# Mutating a nanobody against ExbD

A proline in a loop, beside a helix of leucine, lysine and isoleucine side chains, marks the binding site studied here. The target is the biopolymer transporter ExbD from Sphingomonadaceae, possibly one domain of it, and the binder is a 120-residue nanobody. All structures and outcomes are computational, drawn from prediction rather than an assay.

Target sequence: MAMSTGGGGEDAPLSDINTTPLVDVMLGGQCAVFWNQSRVRSQELLQLAVDKLKTEIDRQGGPNAAGLTLPEAHIRGDVNSPYRCIGGTIFTMQQAGFARVGFISEPAPAGG

Starting nanobody: QVQLQESGGGLVQAGGSLRLSCAASGSISSIKTMGWYRQAPGKEREFVAGIASYGTTFYADSVKGRFTISRDNDTVYLQMNSLKPEDTAVYYCAAGLKPYVFRPRDMDYWGQGTQVTVSS

Predicted starting complex, target first:
Amino acid sequence: MAMSTGGGGEDAPLSDINTTPLVDVMLGGQCAVFWNQSRVRSQELLQLAVDKLKTEIDRQGGPNAAGLTLPEAHIRGDVNSPYRCIGGTIFTMQQAGFARVGFISEPAPAGG
Amino acid sequence: QVQLQESGGGLVQAGGSLRLSCAASGSISSIKTMGWYRQAPGKEREFVAGIASYGTTFYADSVKGRFTISRDNDTVYLQMNSLKPEDTAVYYCAAGLKPYVFRPRDMDYWGQGTQVTVSS
């Protein structure tokens, strides 16, 4: 019995290896939407989101893989982002198939 | 209230091809996923191929490279090439209301199945 190693029982559990993948979408001025720092239109955003979901599901072993964790989306915009921009972006990510879409406001540069 | 009707099954020699069709009717605007499943005698129903909204596709490893799923409006197709005797099964079409959900137990609507028999 040489199983005194810290496998499965480590103090800093590696269960985070299977952490929920995140997709960040940035909102800029005048409802600009950014994916990987590139400005995109709503149809482009939809296709990028769909492609990201496909890639992540395939990386995890397919749609029937044990322990499959679908990505969540975080939409990051400053405090001045218009609600219509936030809602439209949320809607697009939901249309792509993200089950959890959250908005994360960032402080305006002057007021942090 | 979605109805699914499969067609295109039959007998084919190993190495041959078949094309299955699944016509969906009813309240099809709510469908998020459609897929093909198969069940051989004495085995559990297994996922074969799936297609999500906006055309994203998925395949079981055992059929990848040989089978192609596609969709034209309310009809989903499964092109099966390089068929093997191991592909013999009843093939079922299914539809789901949740995005990217393809586990058999989570599919919401099922067709009656079409027999595919691959002889050696």
């Amino acid at each position: 019995m040489a199983m005194s190693t810290g496998g499965g029982g480590e103090d800093a559990p590696l269960s985070d290896i299977n952490t929920t993948p995140l997709v960040d979408v940035m909102l800029g001025g005048q409802c600009a939407v950014f994916w990987n720092q590139s400005r995109v239109r709503s149809q482009e955003l939809l296709q990028l989101a769909v492609d990201k979901l496909k890639t992540e599901i395939d990386r995890q072993g397919g749609p029937n893989a044990a322990g499959l964790t679908l990505p969540e989306a975080h939409i990051r915009g400053d405090v001045n982002s218009p609600y219509r921009c936030i809602g439209g972006t949320i809607f697009t990510m939901q249309q792509a198939g993200f089950a959890r879409v959250g908005f994360i406001s960032e402080p305006a540069p002057a007021g942090g | 209230q979605v109805q699914l009707q499969e067609s295109g099954g039959g007998l084919v020699q190993a190495g041959g091809s078949l094309r299955l069709s699944c016509a969906a009717s009813g309240s099809i605007s709510s469908i998020k996923t459609m897929g093909w499943y198969r069940q051989a005698p004495g085995k559990e129903r297994e996922f074969v191929a799936g297609i999500a909204s906006y055309g994203t596709t998925f395949y079981a490893d055992s059929v990848k490279g040989r089978f192609t799923i596609s969709r034209d409006n309310d009809t989903v197709y499964l092109q099966m090439n390089s068929l093997k005797p191991e592909d013999t099964a009843v093939y079922y079409c299914a539809a789901g209301l949740k995005p990217y959900v393809f586990r058999p137990r989570d599919m919401d609507y099922w067709g009656q199945g079409t027999q595919v028999t691959v002889s050696s």

Numbering runs sequentially along each chain, without an antibody scheme. The nanobody's CDR2 loop lies along the target's helical surface, around Leu46, Lys54 and Ile57. CDR3 reaches from target Gly97 to the loop bearing Pro63 and Asn64, which framework Phe47 also touches. Every mutation is in the binder and is tested against the incumbent, the best design so far.

## 1. Phe58→Met

Phe58→Met is predicted to be strongly detrimental to binding. In CDR2, the phenylalanine ring bridges target Lys54, Ile57 and Pro63, while the methionine design has no reliable pose. Methionine is also hydrophobic, but a flexible chain may be a poor substitute for a broad, rigid face.

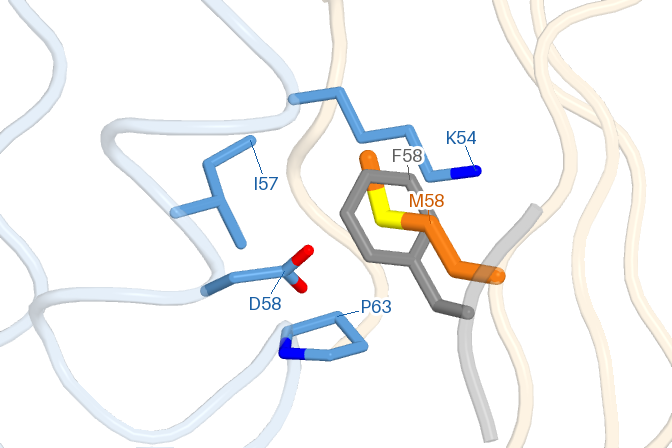
Phe58→Met beside target Lys54, Ile57, Asp58 and Pro63, with the old side chain gray, the new one orange and target residues blue. Dashes in these pictures mark polar contacts in a single prediction; only those that persist from model to model count as bonds in the text.

## 2. Phe102→Tyr

With Phe102→Tyr, the modelled binder plausibly binds much worse. Phe102, in CDR3, rests against target Pro63, and adding a hydroxyl leaves the binder's placement uncertain. A polar tip may be unwelcome at this nonpolar contact.

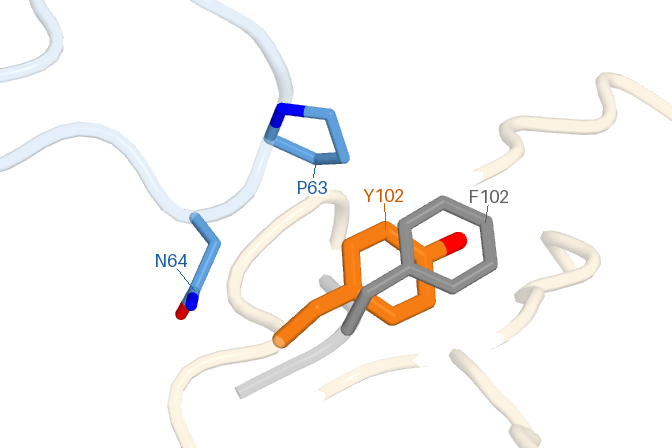
Phe102→Tyr near target Pro63 and Asn64.

## 3. Phe58→Val

Phe58→Val is a probable large impairment of predicted binding. Valine keeps target Pro63 but loses Lys54 and Ile57, apparently too short to span them. Binder Thr57 and Tyr100 lose their hydrogen bonds, and Phe47 leaves Pro63. A new Tyr100 contact with target Lys54 and a backbone bond from Phe102 to Pro63 do not compensate.

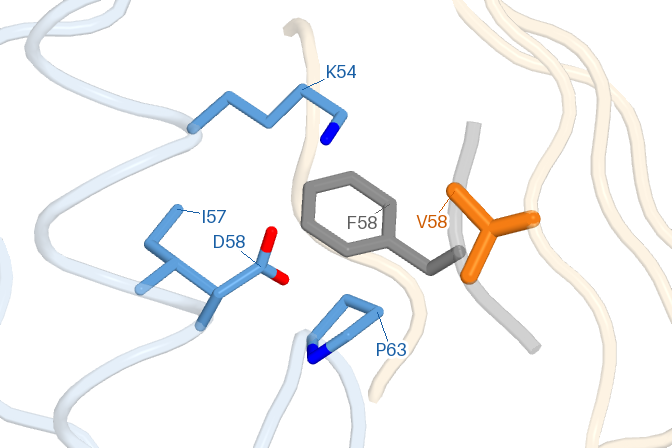
Phe58→Val with target Lys54, Ile57, Asp58 and Pro63.

## 4. Thr56→Trp + Thr57→Lys + Phe58→Ile

Thr56→Trp + Thr57→Lys + Phe58→Ile is computed to be severely detrimental. All three original CDR2 residues meet target Lys54, Thr57 through a backbone hydrogen bond, and the variant finds no dependable pose. Losing the ring at 58 could suffice, but the mutations cannot be separated.

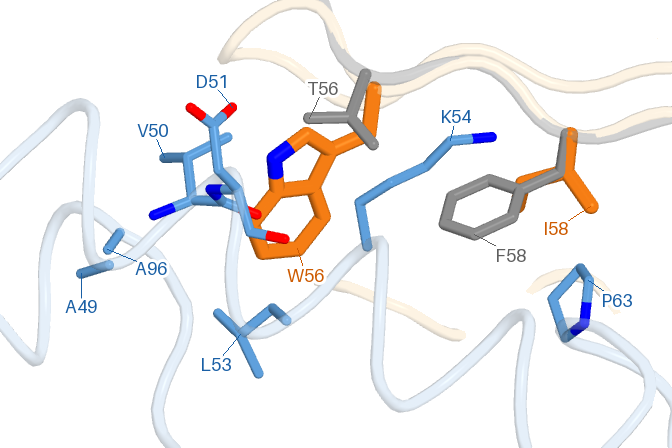
Thr56→Trp and Phe58→Ile, laid onto the earlier design's pose, near target Val50, Leu53, Lys54 and Pro63.

## 5. Thr56→Ile

With Thr56→Ile, expected binding is about the same. Isoleucine keeps the contact with target Lys54 and reaches Val50, while binder Pro99 loses touch with target Gly97. The gain and loss may cancel, and the incumbent stays.

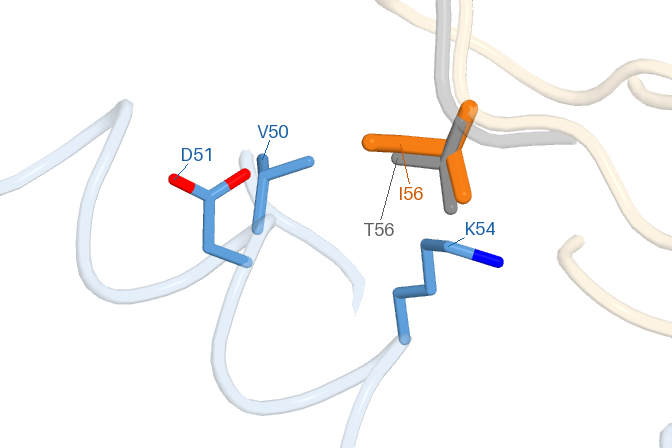
Thr56→Ile beside target Val50, Asp51 and Lys54.

## 6. Phe102→His

For Phe102→His, the prediction is a large impairment. Histidine still touches target Pro63 and adds a backbone-to-backbone hydrogen bond with it. Binder Arg103 trades its bond to target Asn64 for one to the Ala66 backbone. These contacts do not explain the drop, though the ring's greater polarity may.

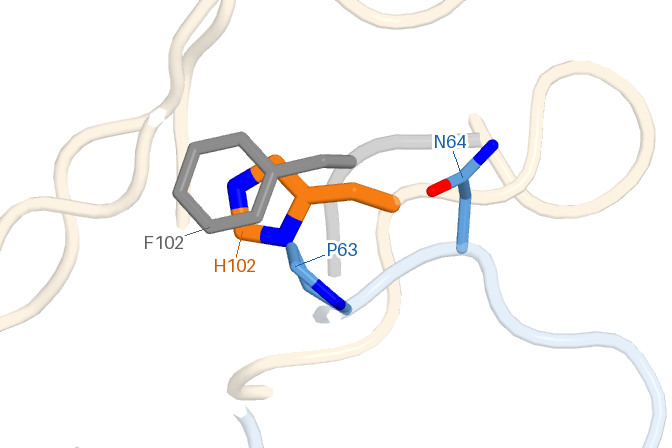
Phe102→His next to target Pro63 and Asn64.

## 7. Tyr100→Pro

Tyr100→Pro is strongly detrimental to modelled binding. In CDR3, Tyr100 nestles against target Leu53, Ile57 and Gly97 and hydrogen-bonds to the Ala96 backbone. Proline, which yields no credible pose, lacks that reach and could also distort the loop.

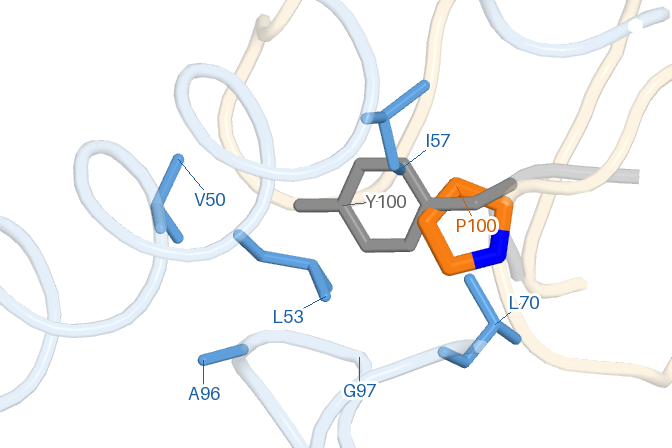
Tyr100→Pro among target Val50, Leu53, Ile57, Leu70, Ala96 and Gly97.

## 8. Pro104→Asn

With Pro104→Asn in place, the binder is expected to bind worse. Pro104 only grazes target Asn64, and asparagine makes no lasting contact, although binder Phe102 gains a backbone bond to target Pro63. So small a contact hardly explains the loss; proline's stiffness may help shape CDR3.

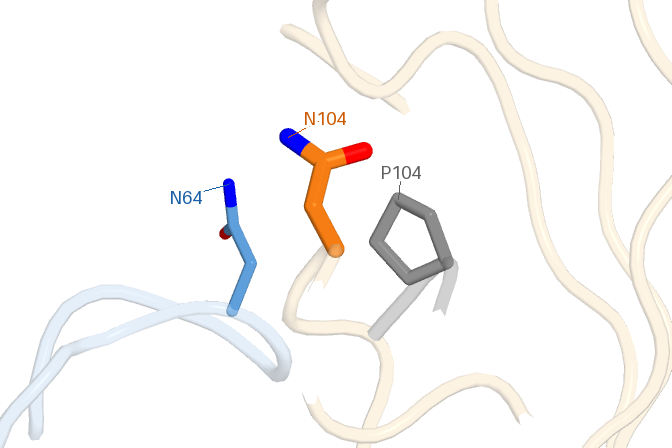
Pro104→Asn near target Asn64.

## 9. Tyr54→Phe + Pro99→Ser + Arg103→Leu

Tyr54→Phe + Pro99→Ser + Arg103→Leu is a probable wash in the prediction. The binder adopts a different pose. CDR2 position 54 keeps target Leu46 and exchanges Gln95 for Gln47 and Val50. In CDR3, Ser99 merely brushes target Gln94 through Gly97, where proline sat against Gly97, and Leu103 meets Leu70 in place of arginine's Asn64. New hydrophobic contacts may offset those lost, but the design is not carried forward.

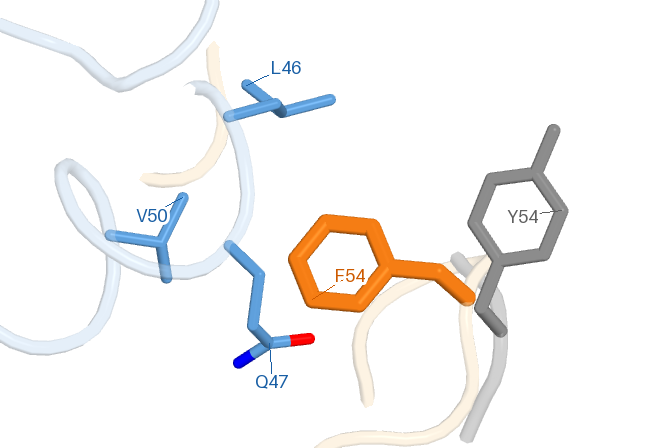
Tyr54→Phe, with the old binder laid onto the new pose, beside target Leu46, Gln47 and Val50.

## 10. Phe102→Val

Phe102→Val is predicted to be highly detrimental. The ring's contact with target Pro63 gives way to an unresolved pose. Valine is nonpolar, but perhaps too short and branched to cover the proline.

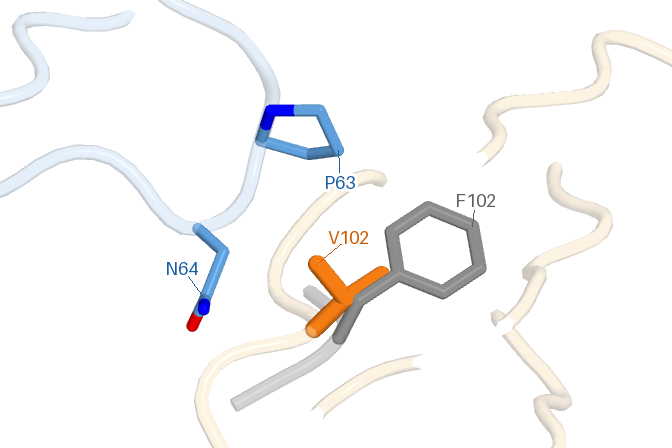
Phe102→Val near target Pro63 and Asn64.

## 11. Tyr100→Arg

Given Tyr100→Arg, the modelled binder plausibly binds far worse. Arginine retains target Leu53, Ile57 and the hydrogen bond to Ala96 but loses Gly97, and binder Arg103 loses its bond to Asn64. A charged, flexible chain probably suits this hydrophobic patch less well than an aromatic ring.

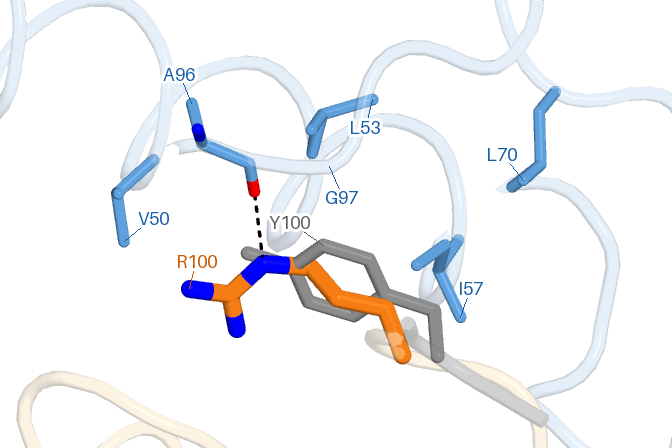
Tyr100→Arg among target Val50, Leu53, Ile57, Leu70, Ala96 and Gly97.

## 12. Tyr54→His + Thr56→Ile + Phe58→Leu

Tyr54→His + Thr56→Ile + Phe58→Leu computes as a large impairment. The original residues stretch across the target from Leu46 and Gln95 to Lys54 and Pro63, and the variant cannot be placed with confidence. Ile56 is tolerated alone, so suspicion falls on the other two, especially the lost ring at 58.

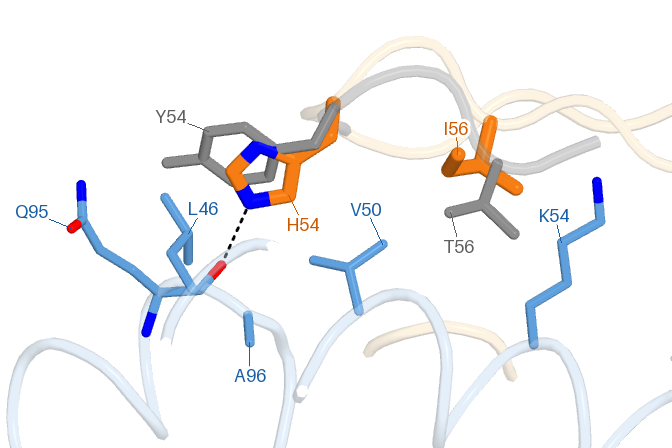
Tyr54→His and Thr56→Ile with target Leu46, Val50, Lys54, Gln95 and Ala96.

## 13. Thr56→Val

Thr56→Val is predicted to be beneficial, and this design becomes the incumbent. Both residues lie against target Lys54, so the contacts alone give no explanation. Swapping a hydroxyl for a methyl may better match the hydrocarbon stem of lysine, without the extra bulk of isoleucine, which brings no gain.

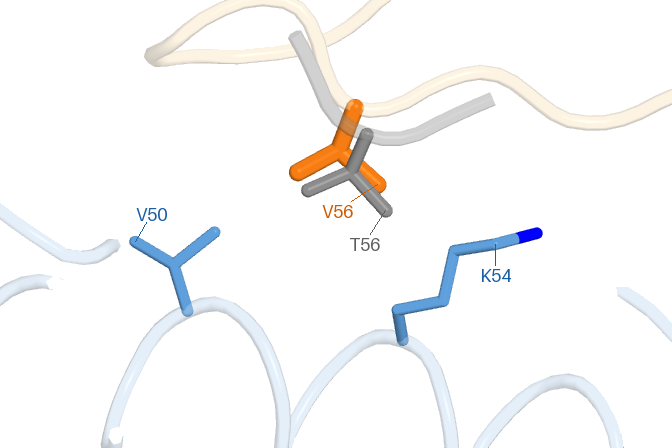
Thr56→Val beside target Val50 and Lys54.

## 14. Phe58→Leu

With Phe58→Leu added to the Val56 incumbent, expected binding is much worse. The bridge across target Lys54, Ile57 and Pro63 is replaced by an uncertain pose. Leucine joins methionine and valine in suggesting that hydrophobicity without the ring is insufficient here.

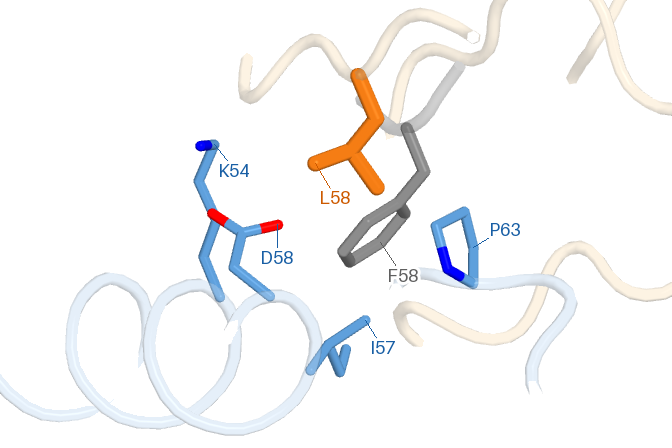
Phe58→Leu with target Lys54, Ile57, Asp58 and Pro63.

## 15. Phe102→Tyr

Phe102→Tyr, now alongside Val56, is a probable impairment of predicted binding. This time the design has a pose, with tyrosine against target Pro63 just as phenylalanine is. The unchanged contact does not account for the loss, which again hints at a cost for the hydroxyl.

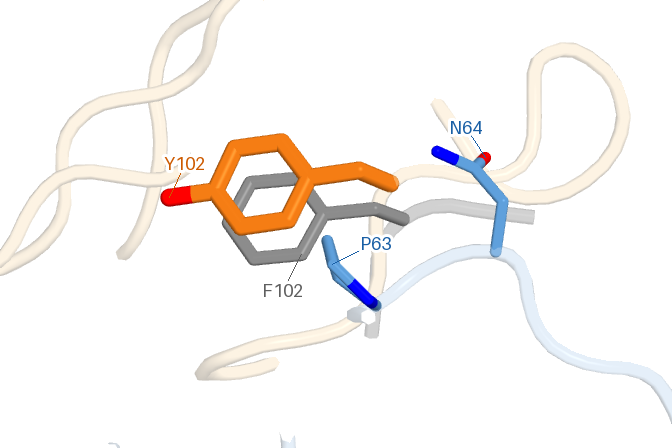
Phe102→Tyr next to target Pro63 and Asn64.

## 16. Phe102→Met

Phe102→Met is beneficial to computed binding and joins Val56 in the incumbent. Methionine keeps target Pro63 and adds a backbone-to-backbone hydrogen bond with it. Binder Phe58 gains target Asp58, and Arg103 touches Ala65 and bonds to its backbone, while Pro99 loses Gly97. Histidine makes the same Pro63 bond and fares badly, so the advantage more likely lies in a long, pliable, nonpolar side chain.

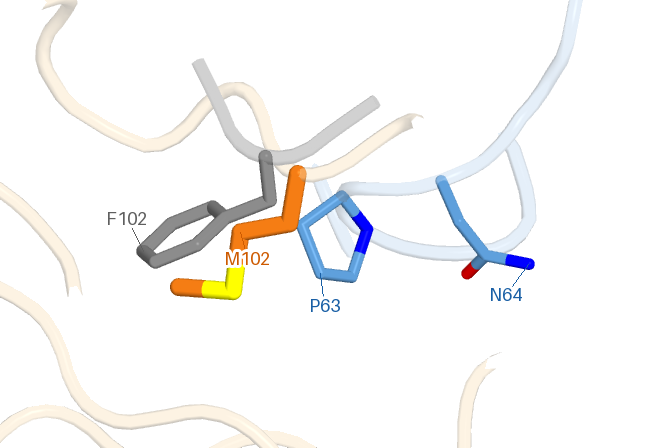
Phe102→Met against target Pro63 and Asn64.

## 17. Val101→Phe

With Val101→Phe, the binder is expected to bind about equally well. In CDR3, valine skims target Pro63, Leu68 and Leu70, whereas phenylalanine settles onto both leucines. Binder Tyr100 gains Leu70 but loses Gly97, and Arg103 lets go of Ala65. The added contact seems to be paid for nearby, and Val101 stays.

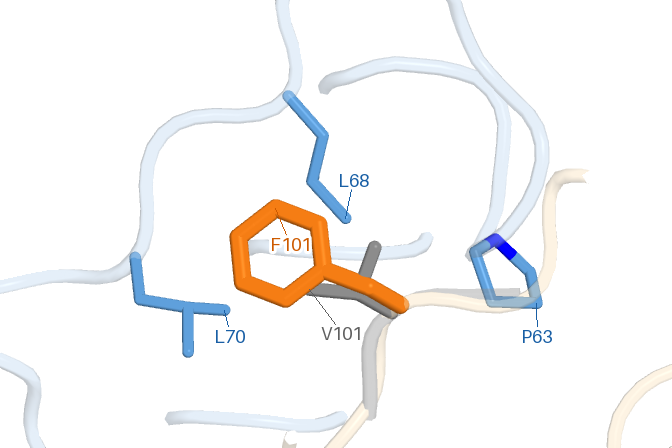
Val101→Phe near target Pro63, Leu68 and Leu70.

## 18. Arg103→Lys

Arg103→Lys is a probable impairment in the model. Arginine lies along target Asn64, Ala65 and Ala66, hydrogen-bonding to both alanine backbones, while lysine touches only Asn64. The charge is unchanged, so arginine's broad guanidinium group, with its several donors, is the likely difference.

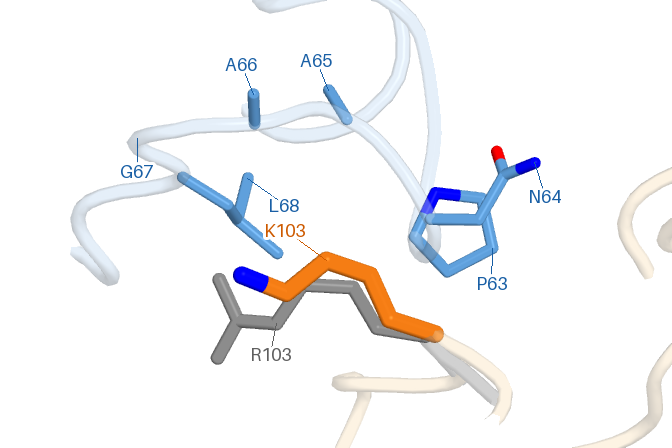
Arg103→Lys along the target loop from Pro63 to Leu68.

## 19. Ser53→Ile + Tyr54→His + Asp108→Lys

Ser53→Ile + Tyr54→His + Asp108→Lys is predicted to be beneficial, and all three are kept. In CDR2, His54 retains target Leu46 and Val50, which tyrosine touches in the incumbent, adds Ala96 and hydrogen-bonds to the Gln95 backbone. Ile53 lightly meets target Gln95 through Gly97, where serine has no steady contact. CDR3 position 108 stays clear of the target, and binder Arg103 loses its Ala66 bond. The histidine's new bond is a plausible contributor, but no design isolates it.

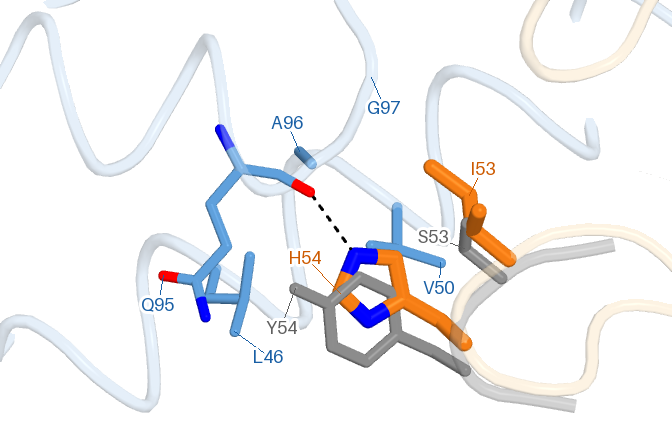
Tyr54→His and Ser53→Ile with target Leu46, Val50, Gln95, Ala96 and Gly97.

## The best design and what the target favors

Design 19 is the best overall, carrying Ser53→Ile + Tyr54→His + Thr56→Val + Phe102→Met + Asp108→Lys. Its interface is modelled with confidence, and its predicted binding is far better than that of the starting nanobody.

Final nanobody: QVQLQESGGGLVQAGGSLRLSCAASGSISSIKTMGWYRQAPGKEREFVAGIAIHGVTFYADSVKGRFTISRDNDTVYLQMNSLKPEDTAVYYCAAGLKPYVMRPRDMKYWGQGTQVTVSS

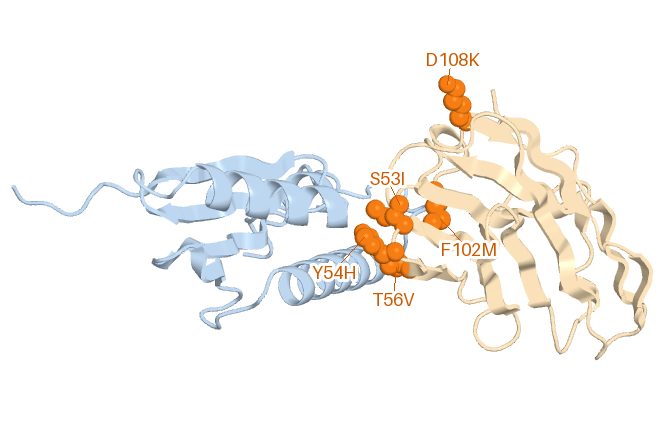
The final complex, with the target pale blue, the binder pale orange and side chains that differ from the start as orange spheres.

The predictions favor two aromatic anchors on the binder: Phe58 across target Ile57 and Pro63, and Tyr100 against Leu53, Ile57 and Gly97, bonded to the Ala96 backbone. Around them, they favor a small nonpolar Val56 on target Lys54, a flexible nonpolar Met102 on Pro63, and Arg103 bonding to the loop backbone at Ala65. Binder Phe47 against the Pro63 loop and the Thr57 backbone bond to Lys54 persist from the start. His54 beside target Gln95 is supported only together with Ile53 and Lys108.

The predictions argue against aliphatic side chains at binder position 58, proline or arginine at 100, polar rings or a short branched chain at 102, lysine at 103 and asparagine in place of Pro104. Extra hydrophobic bulk, as with Ile56 or Phe101, adds contacts without a predicted gain.